The starting design is a nanobody modelled against FliT, the flagellar biosynthesis chaperone for FliD, from Shewanella.

Target sequence: MVEVGVNEYINLLDDINSKALLVLDKINSVSAEDELSSSLVQELHELIEKRATLLQALVSDDDFTDREALEHQLILSQRLTVKSKKVLSHRLSLLHSNTAAKRQIKAYQAIESNR

Starting binder: QVQLQESGGGLVQAGGSLRLSCAASGGNPDPGAMAWFRQAPGKAREFAAGIGRGGKYTDYEDSVKGRFTISRDNAKNTMYLQMNSLKPEDTAVYYCAAFDDLDDLQGFLLPTPMYWGKGTQVTVSS

Modelled complex:
């Protein structure tokens, strides 16, 4: 039986943070009406949900005591939040479709509330 | 209440250097993680660099990596940003930001407010 350890949680978080930042850059580089845009926003949402689950697991693990690693995650959370607000603001100025805008807004709101 | 005060901004020619400081003060100033953000005219605010309390973890936006160095002196409750090889694109108001130091790891599951300074202007002329 294989269990996920504290170091594996941190490695997974680092990977997820890197992917989320990259996905945000890709979203900014494509048209809001592009099918790729919707796929990327869905990918971002899934990454943010997975990130939240891993953070909760890490903080709840009795063997974890590395407070500086959590401070690093707070910095990365704020970096993601600011970057997503920039992208959201730009795309809202370009989008007229209520349905597409609502879906994209929910993904960015999940990033903002993820602590 | 923790108060953050930036200093060290100014006008500098492209290729030059500046060192920003951010001093934390107030009733019980003991900030946890700290960061620098910047906002260029007409643009949204963006992350530049961040540092944990112990200095072990640092993070940089790709556009400044290799040119900017973040550091802190906890005895003085002060964070620094050494900015080298400055470009006109670095022209912005630079904001210091900090999280409160959290005593309990469970506190990291709660929304943690950031404190912001008033900003310091950096202008890089070509």
């Amino acid at each position: 039986m294989v269990e996920v350890g504290v170091n594996e949680y941190i490695n997974l978080l680092d990977d997820i943070n890197s992917k989320a930042l990259l996905v945000l850059d890709k979203i900014n580089s494509v048209s809001a009406e592009d099918e790729l845009s919707s796929s990327l926003v869905q990918e971002l949402h899934e990454l943010i949900e997975k990130r939240a689950t891993l953070l909760q697991a890490l903080v709840s693990d009795d063997d974890f005591t590395d407070r500086e690693a959590l401070e690093h995650q707070l910095i990365l959370s704020q970096r993601l939040t600011v970057k997503s607000k920039k992208v959201l603001s730009h795309r809202l100025s370009l989008l007229h479709s209520n349905t597409a805008a609502k879906r994209q807004i929910k993904a960015y709101q999940a990033i903002e509330s993820n602590r | 209440q923790v108060q953050l005060q930036e200093s060290g901004g100014g006008l500098v020619q492209a290729g030059g250097s500046l060192r920003l400081s951010c001093a934390a003060s107030g009733g019980n100033p003991d900030p946890g993680a700290m960061a620098w953000f910047r906002q260029a005219p007409g643009k949204a605010r963006e992350f530049a660099a961040g540092i944990g309390r112990g200095g072990k973890y640092t993070d940089y936006e790709d556009s400044v990596k290799g040119r900017f160095t973040i550091s802190r002196d906890n005895a003085k409750n002060t964070m620094y940003l050494q900015m080298n090889s400055l470009k006109p694109e670095d022209t912005a108001v630079y904001y210091c930001a900090a999280f409160d130091d959290l005593d309990d790891l469970q506190g990291f599951l709660l929304p943690t407010p950031m404190y912001w300074g008033k900003g310091t202007q950096v202008t890089v002329s070509s």

Residues are numbered sequentially along each chain, not by an antibody scheme. All structures are predictions, and each substitution's effect is inferred from a computed score for the interface, not measured.

The binder lies across a mostly helical surface. Its CDR3 loop lays Phe99, Leu105, Phe108 and Leu109 on a largely nonpolar patch that includes target Leu55, Val59, Leu70 and Leu74. CDR2 meets the target's acidic Asp66, Glu68 and Glu71, while framework Asp59 and Glu61 pair with target Arg79 and Lys83.

## Candidate 1: positions 32, 33 and 50

Three binder substitutions come together: glycine 32 to asparagine, alanine 33 to tyrosine and glycine 50 to phenylalanine. The glycines graze target Glu71 and Ile75, respectively, and Ala33 rests on both.

The candidate is far inferior to the start by the score. No reliable pose emerges. Larger side chains may crowd this close approach to the helix, but none can be blamed individually.

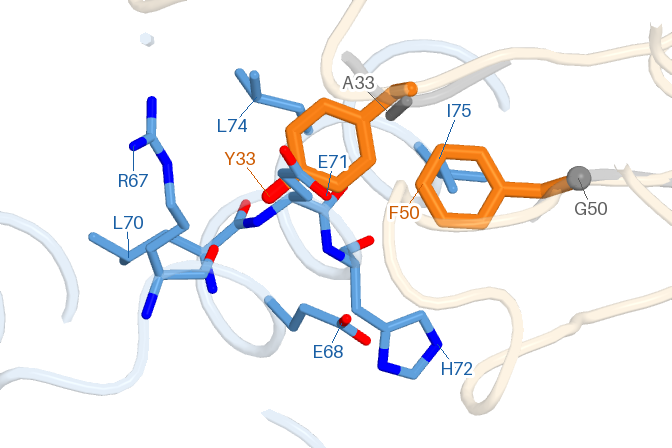
Alanine 33 to tyrosine and glycine 50 to phenylalanine, laid onto the earlier pose near Glu71 and Ile75, with old side chains gray, new ones orange and target residues blue. Here and below, any dashes link polar atoms that lie close in one sampled model; the text goes by what most predictions agree on, which may be fewer bonds.

## Candidate 2: positions 56, 102 and 105

The substitutions are lysine 56 to arginine, leucine 102 to threonine and leucine 105 to lysine. Lys56 pairs with target Asp66 and bonds through its backbone to Glu68, the Leu102 backbone bonds to Arg67, and Leu105 contacts Phe64, Thr65, Arg67 and Leu70.

The set is predicted to improve binding and becomes the running best. Arg56 forms a salt bridge with target Glu68, and Thr102 keeps the backbone bond. Lys105 lies against target Val59 and Leu70 and hydrogen-bonds to the backbone of Val59, Asp61 and Phe64. Its amine plausibly suits the carbonyls exposed where a helix ends, though the credit belongs to the whole set.

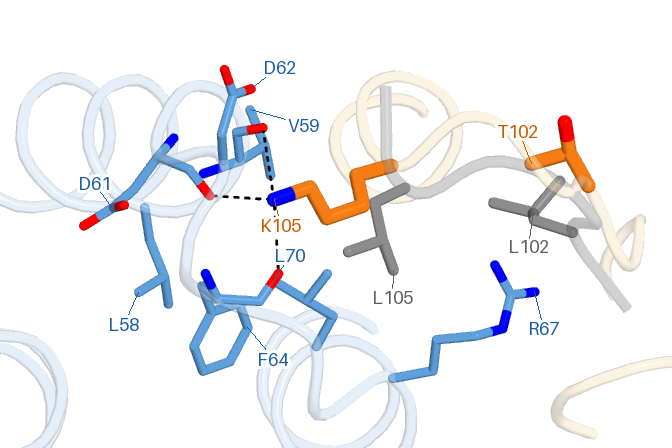
Leucine 105 to lysine and leucine 102 to threonine, with target Val59, Asp61, Phe64, Arg67 and Leu70.

## Candidate 3: position 105

Changing lysine 105 to tyrosine replaces the amine that bonds to the target backbone at Val59, Asp61 and Phe64.

This is computed to be strongly unfavorable, and the binder finds no dependable placement. A rigid ring with a hydroxyl probably cannot reproduce lysine's flexible reach and bonding.

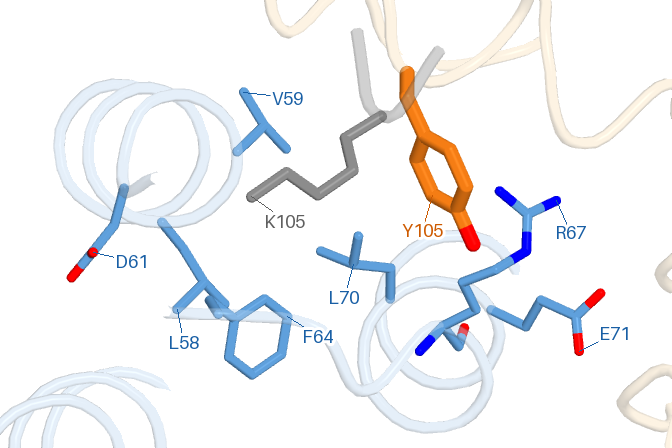
Lysine 105 to tyrosine, laid onto the earlier pose beside target Val59, Asp61 and Phe64.

## Candidate 4: position 101

Aspartate 101 to glutamate lengthens a side chain that forms a salt bridge with target Arg67 and sits near the like charge of Glu71.

The substitution is predicted to stabilize the complex and joins the running best. Glu101 bonds to Arg67 through its backbone and now packs against Glu71. The extra methylene may add enough contact to outweigh the lost salt bridge and the remaining repulsion.

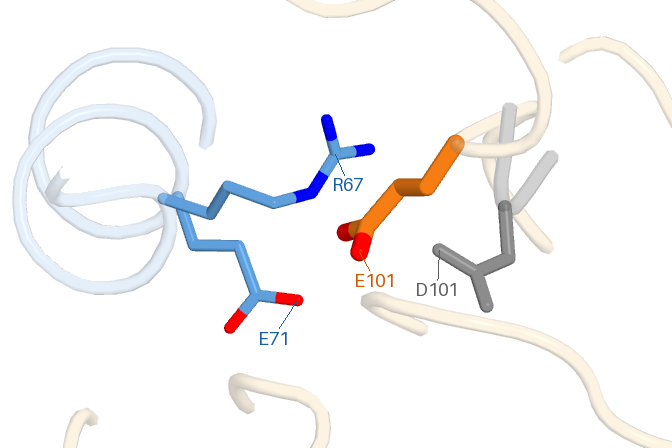
Aspartate 101 to glutamate, with target Arg67 and Glu71.

## Candidate 5: positions 32, 57 and 109

This candidate combines glycine 32 to leucine, tyrosine 57 to leucine and leucine 109 to lysine. Gly32 brushes target Glu71, Tyr57 lies on Glu68 and His72, and Leu109 covers Leu55, Gln56 and Val59.

Binding is predicted to be severely impaired, with no trustworthy pose. Crowding, loss of an aromatic face and a charge on a nonpolar patch are all possible causes.

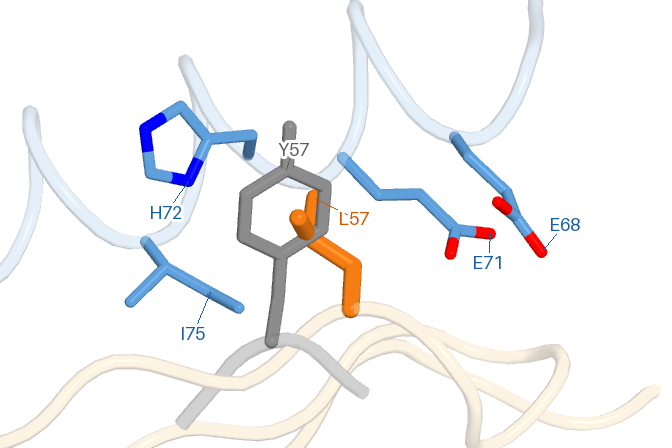
Tyrosine 57 to leucine, with target Glu68, Glu71, His72 and Ile75.

## Candidate 6: positions 50, 53 and 108

Here the substitutions are glycine 50 to alanine, arginine 53 to serine and phenylalanine 108 to isoleucine. Gly50 skims target Ile75, the Arg53 backbone bonds to Glu71, and Phe108 spans Arg67, Leu70, Glu71 and Leu74.

The combination is predicted to be strongly deleterious. The pose shifts, Ala50 makes no stable contact, and Ser53 adds a hydrogen bond to Glu71. Ile108 retains only Leu74, so reduced packing may contribute.

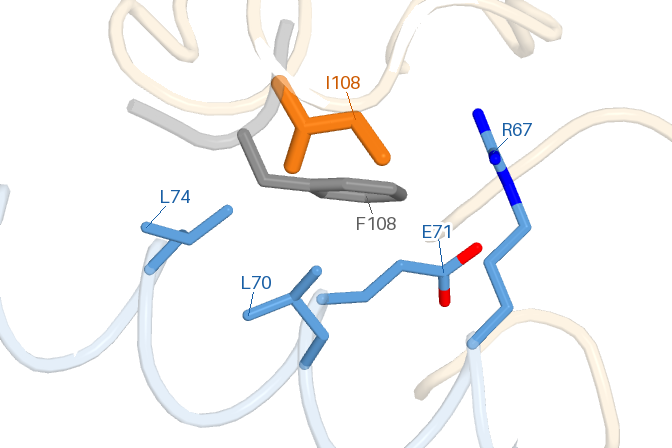
Phenylalanine 108 to isoleucine, with target Arg67, Leu70, Glu71 and Leu74.

## Candidate 7: position 101

Glutamate 101 to serine shortens and neutralizes the residue that lies on target Glu71 and bonds through its backbone to Arg67.

By the score, the candidate is inferior to the running best. Ser101 has no lasting contact with the target. Reach appears to matter more here than relief of charge repulsion.

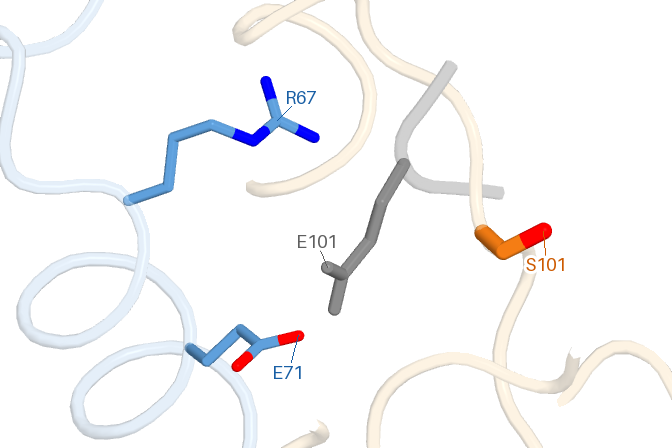
Glutamate 101 to serine, with target Arg67 and Glu71.

## Candidate 8: position 107

Glycine 107 to arginine puts a long, charged side chain on a residue that only grazes target Leu74.

The change is predicted to destabilize the complex. Arg107 finds no consistent partner, and binder Glu101 loses its contacts with Arg67 and Glu71. Glycine may permit a loop shape that positions the rest of CDR3.

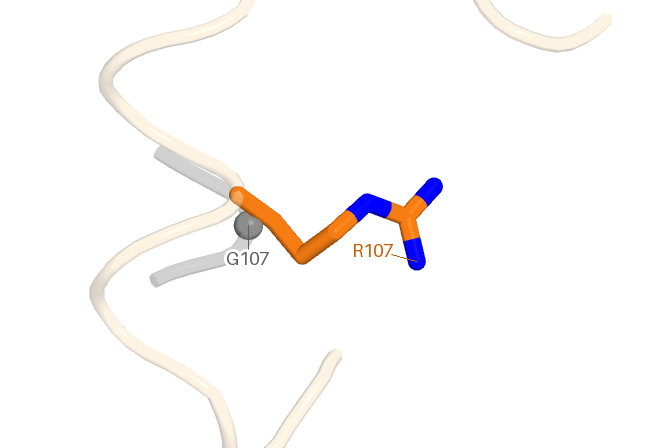
Glycine 107 to arginine, with no target residue near enough to draw.

## Candidate 9: position 54

Glycine 54 to serine adds a hydroxyl in CDR2, where the glycine has only glancing contact with target Glu71.

This is computed to be favorable and is carried into the running best. Ser54 hydrogen-bonds to target Glu68. A small donor likely suits that carboxylate while demanding little room.

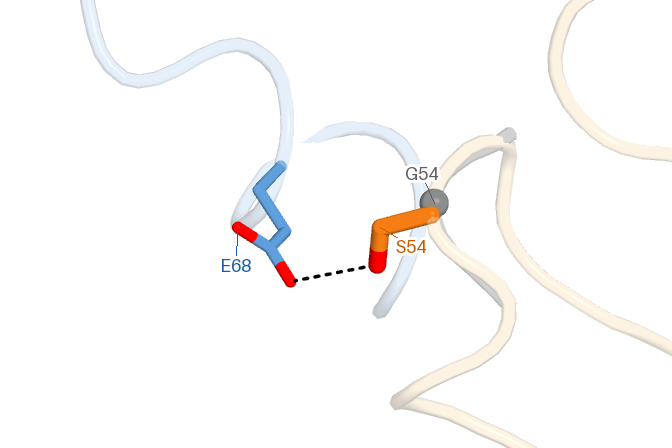
Glycine 54 to serine, with target Glu68.

## Candidate 10: positions 101, 106 and 108

Glutamate 101 to serine returns, alongside glutamine 106 to glutamate and phenylalanine 108 to leucine. Glu101 and Phe108 both contact target Arg67 and Glu71, Phe108 also covers Leu70 and Leu74, and Gln106 brushes Gln56 and Val59.

The candidate is far inferior by the score. Ser101 keeps only the backbone bond to Arg67, Glu106 has no steady partner, and Leu108 settles on Val59, Leu70, Gln73 and Leu74. Both residues that packed on Glu71 have left it, which may explain part of the loss.

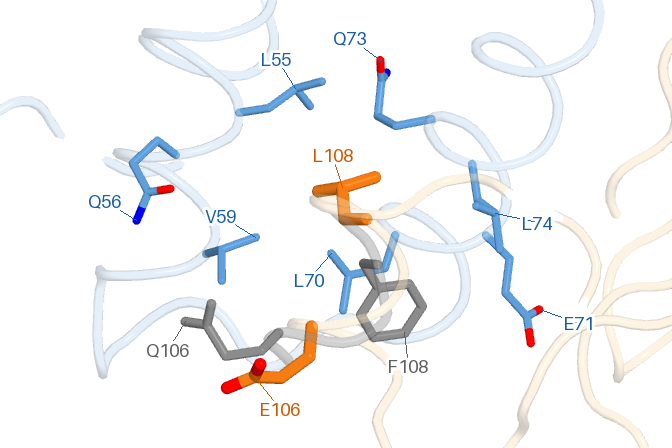
Phenylalanine 108 to leucine and glutamine 106 to glutamate, with target Gln56, Val59, Leu70, Gln73 and Leu74.

## Candidate 11: position 108

Phenylalanine 108 to leucine now comes alone, replacing the ring that covers target Arg67, Leu70, Glu71 and Leu74.

It is predicted to impair binding. Leu108 holds Leu70 and Leu74 but misses Arg67 and Glu71. Hydrophobicity alone seems insufficient, since a broad ring can also cover the nonpolar stems of charged side chains.

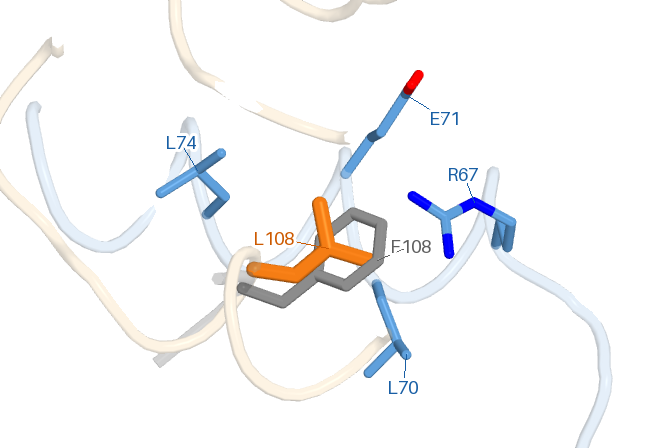
Phenylalanine 108 to leucine, with target Arg67, Leu70, Glu71 and Leu74.

## Candidate 12: positions 32, 52 and 53

This set comprises glycine 32 to alanine, glycine 52 to isoleucine and arginine 53 to serine. Both glycines skim target Glu71, Gly52 also grazes Ile75, and the Arg53 backbone bonds to Glu71.

The set is predicted to be neutral, and the running best stands. Ala32 makes no stable contact, Ile52 packs on Glu68, Glu71 and His72, and Ser53 adds a bond to Glu71. Binder Phe47 leaves target Gln78 and Val82, so gains and losses may cancel.

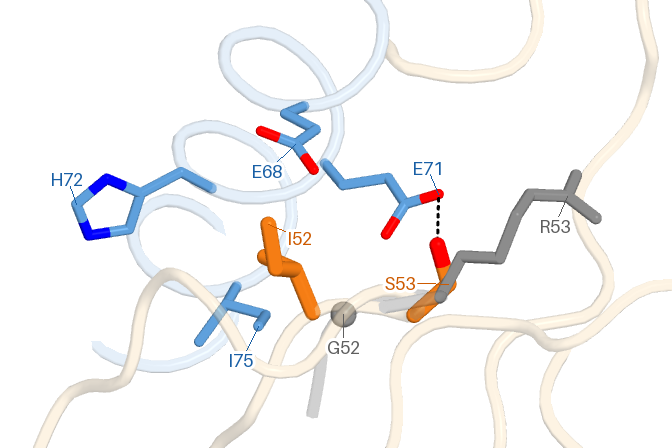
Glycine 52 to isoleucine and arginine 53 to serine, with target Glu68, Glu71 and His72.

## Candidate 13: position 52

On its own, glycine 52 to isoleucine adds bulk where the binder lightly touches target Glu71 and Ile75.

The score is essentially unchanged, and the substitution is not kept. Ile52 fits against Glu68 and Glu71. There seems to be room, but perhaps little reward for laying a hydrophobic group on acidic residues.

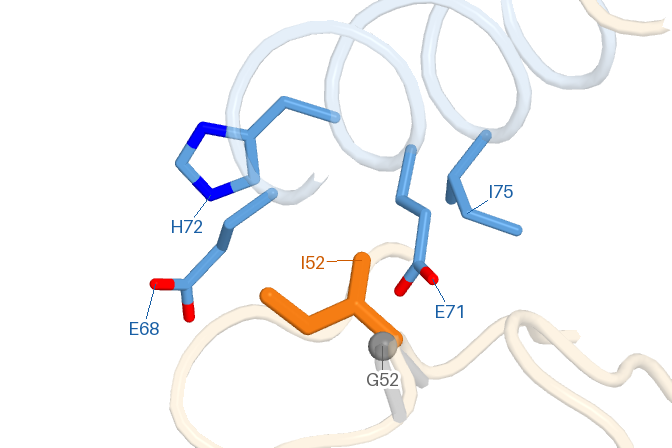
Glycine 52 to isoleucine, with target Glu68, Glu71, His72 and Ile75.

## Candidate 14: position 53

Arginine 53 to serine, by itself, shortens a residue that bonds to target Glu71 through its backbone.

The predicted effect is neutral, so the running best keeps arginine. Ser53 preserves that bond and adds another. Binder residues 101 to 103 lose their backbone bonds to target Arg67, while Glu101 gains a salt bridge to it. The shared backbone contact may be why either residue serves at 53.

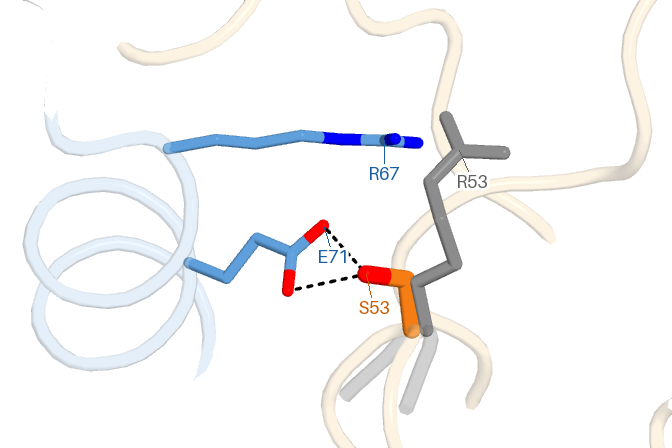
Arginine 53 to serine, with target Arg67 and Glu71.

## Candidate 15: position 99

Phenylalanine 99 to isoleucine replaces a ring resting on target Leu74 and Gln78.

The substitution is computed to be unfavorable. Ile99 contacts Glu71, Leu74 and Ile75 but not Gln78. The pose shifts, and binder Phe47 loses Gln78 and Val82, suggesting that the ring at 99 helps set how the framework lies.

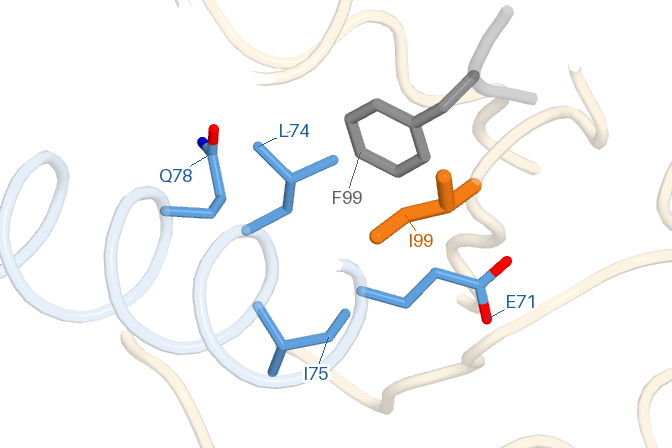
Phenylalanine 99 to isoleucine, with target Glu71, Leu74, Ile75 and Gln78.

## Candidate 16: position 99

Phenylalanine 99 to leucine puts a differently branched side chain in place of the same ring on target Leu74 and Gln78.

It is predicted to be deleterious. Leu99 takes the same partners as isoleucine, and binder Phe47 again leaves Gln78 and Val82. The likely problem is the missing ring's reach, whatever the branching.

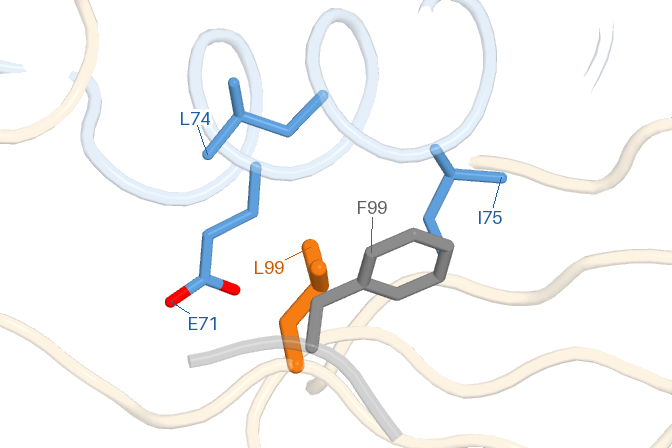
Phenylalanine 99 to leucine, with the old binder laid onto the new pose near target Glu71, Leu74 and Ile75.

## Candidate 17: position 50

Glycine 50 to aspartate introduces a charge where the binder just grazes target Ile75.

This is predicted to destabilize the complex greatly. Asp50 presses on Ile75, the pose moves, and binder Glu46 and Phe47 lose target Val82. Every candidate replacing Gly50 fares much worse, which suggests little room here, although only aspartate is tested alone.

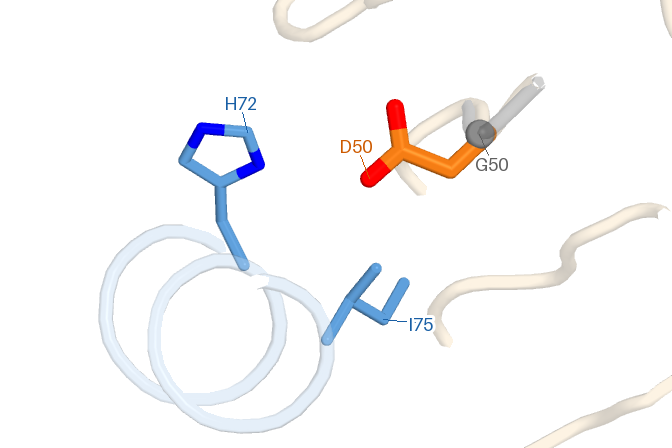
Glycine 50 to aspartate, with the old binder laid onto the new pose near target His72 and Ile75.

## Candidate 18: positions 32, 105 and 108

Glycine 32 to alanine accompanies lysine 105 to arginine and phenylalanine 108 to leucine. Gly32 brushes target Glu71. Lys105 bonds to the backbone of Leu58, Val59, Asp61 and Phe64 and lies on Val59 and Leu70, while Phe108 covers Arg67, Leu70, Glu71 and Leu74.

The combination is computed to be strongly unfavorable. Ala32 has no steady partner, Arg105 loses Leu58 and Leu70, and Leu108 gives up Arg67 and Glu71 for Val59 and Gln73. The drop exceeds that for Leu108 alone, so arginine may fit less well than lysine, though its effect is not isolated.

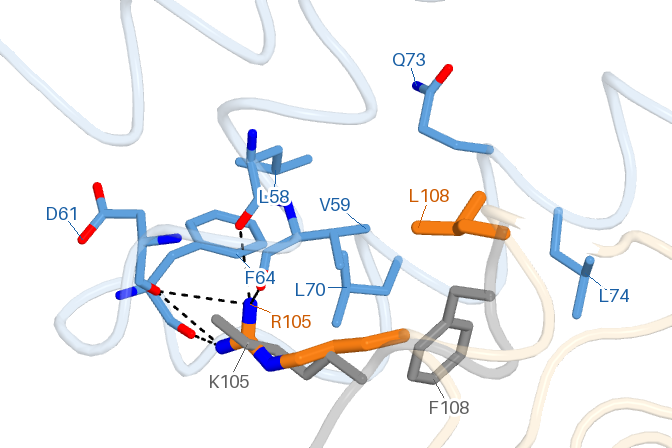
Lysine 105 to arginine and phenylalanine 108 to leucine, with target Leu58, Val59, Asp61, Phe64, Leu70 and Leu74.

## What the predictions favor

The overall best is candidate 9, which carries Ser54, Arg56, Glu101, Thr102 and Lys105. It is far superior to the start by the score, and its interface is predicted with confidence.

Final binder: QVQLQESGGGLVQAGGSLRLSCAASGGNPDPGAMAWFRQAPGKAREFAAGIGRSGRYTDYEDSVKGRFTISRDNAKNTMYLQMNSLKPEDTAVYYCAAFDETDDKQGFLLPTPMYWGKGTQVTVSS

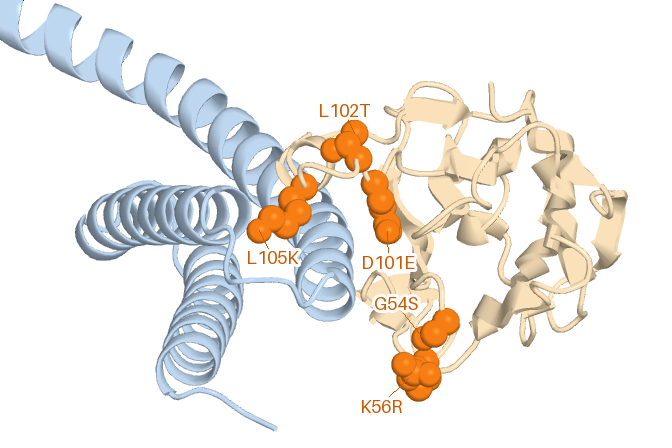
The final complex, with the target pale blue, the binder pale orange and side chains that differ from the start as orange spheres.

The predictions favor aromatic rings at binder positions 99 and 108, over target Leu74 and its neighbors, and lysine at 105, reaching the target backbone from Leu58 to Phe64. They prefer glutamate at 101, long enough to pack on target Glu71, and a small hydrogen-bond donor at 54, which joins Arg56 at target Glu68.

The modelled interface also rests on binder Leu109 against target Leu55 and Val59, Ala33 and Tyr57 against Ile75, and Phe47 along the helix from Ile75 to Val82. Framework acids meet target Arg79, Lys83 and Lys86. None of these binder residues is tested singly.

Positions 52 and 53 tolerate the substitutions tried, without predicted gain. The predictions argue against aliphatic replacements for the rings at 99 and 108, tyrosine at 105 and serine at 101, and they favor leaving binder positions 50 and 107 as glycine.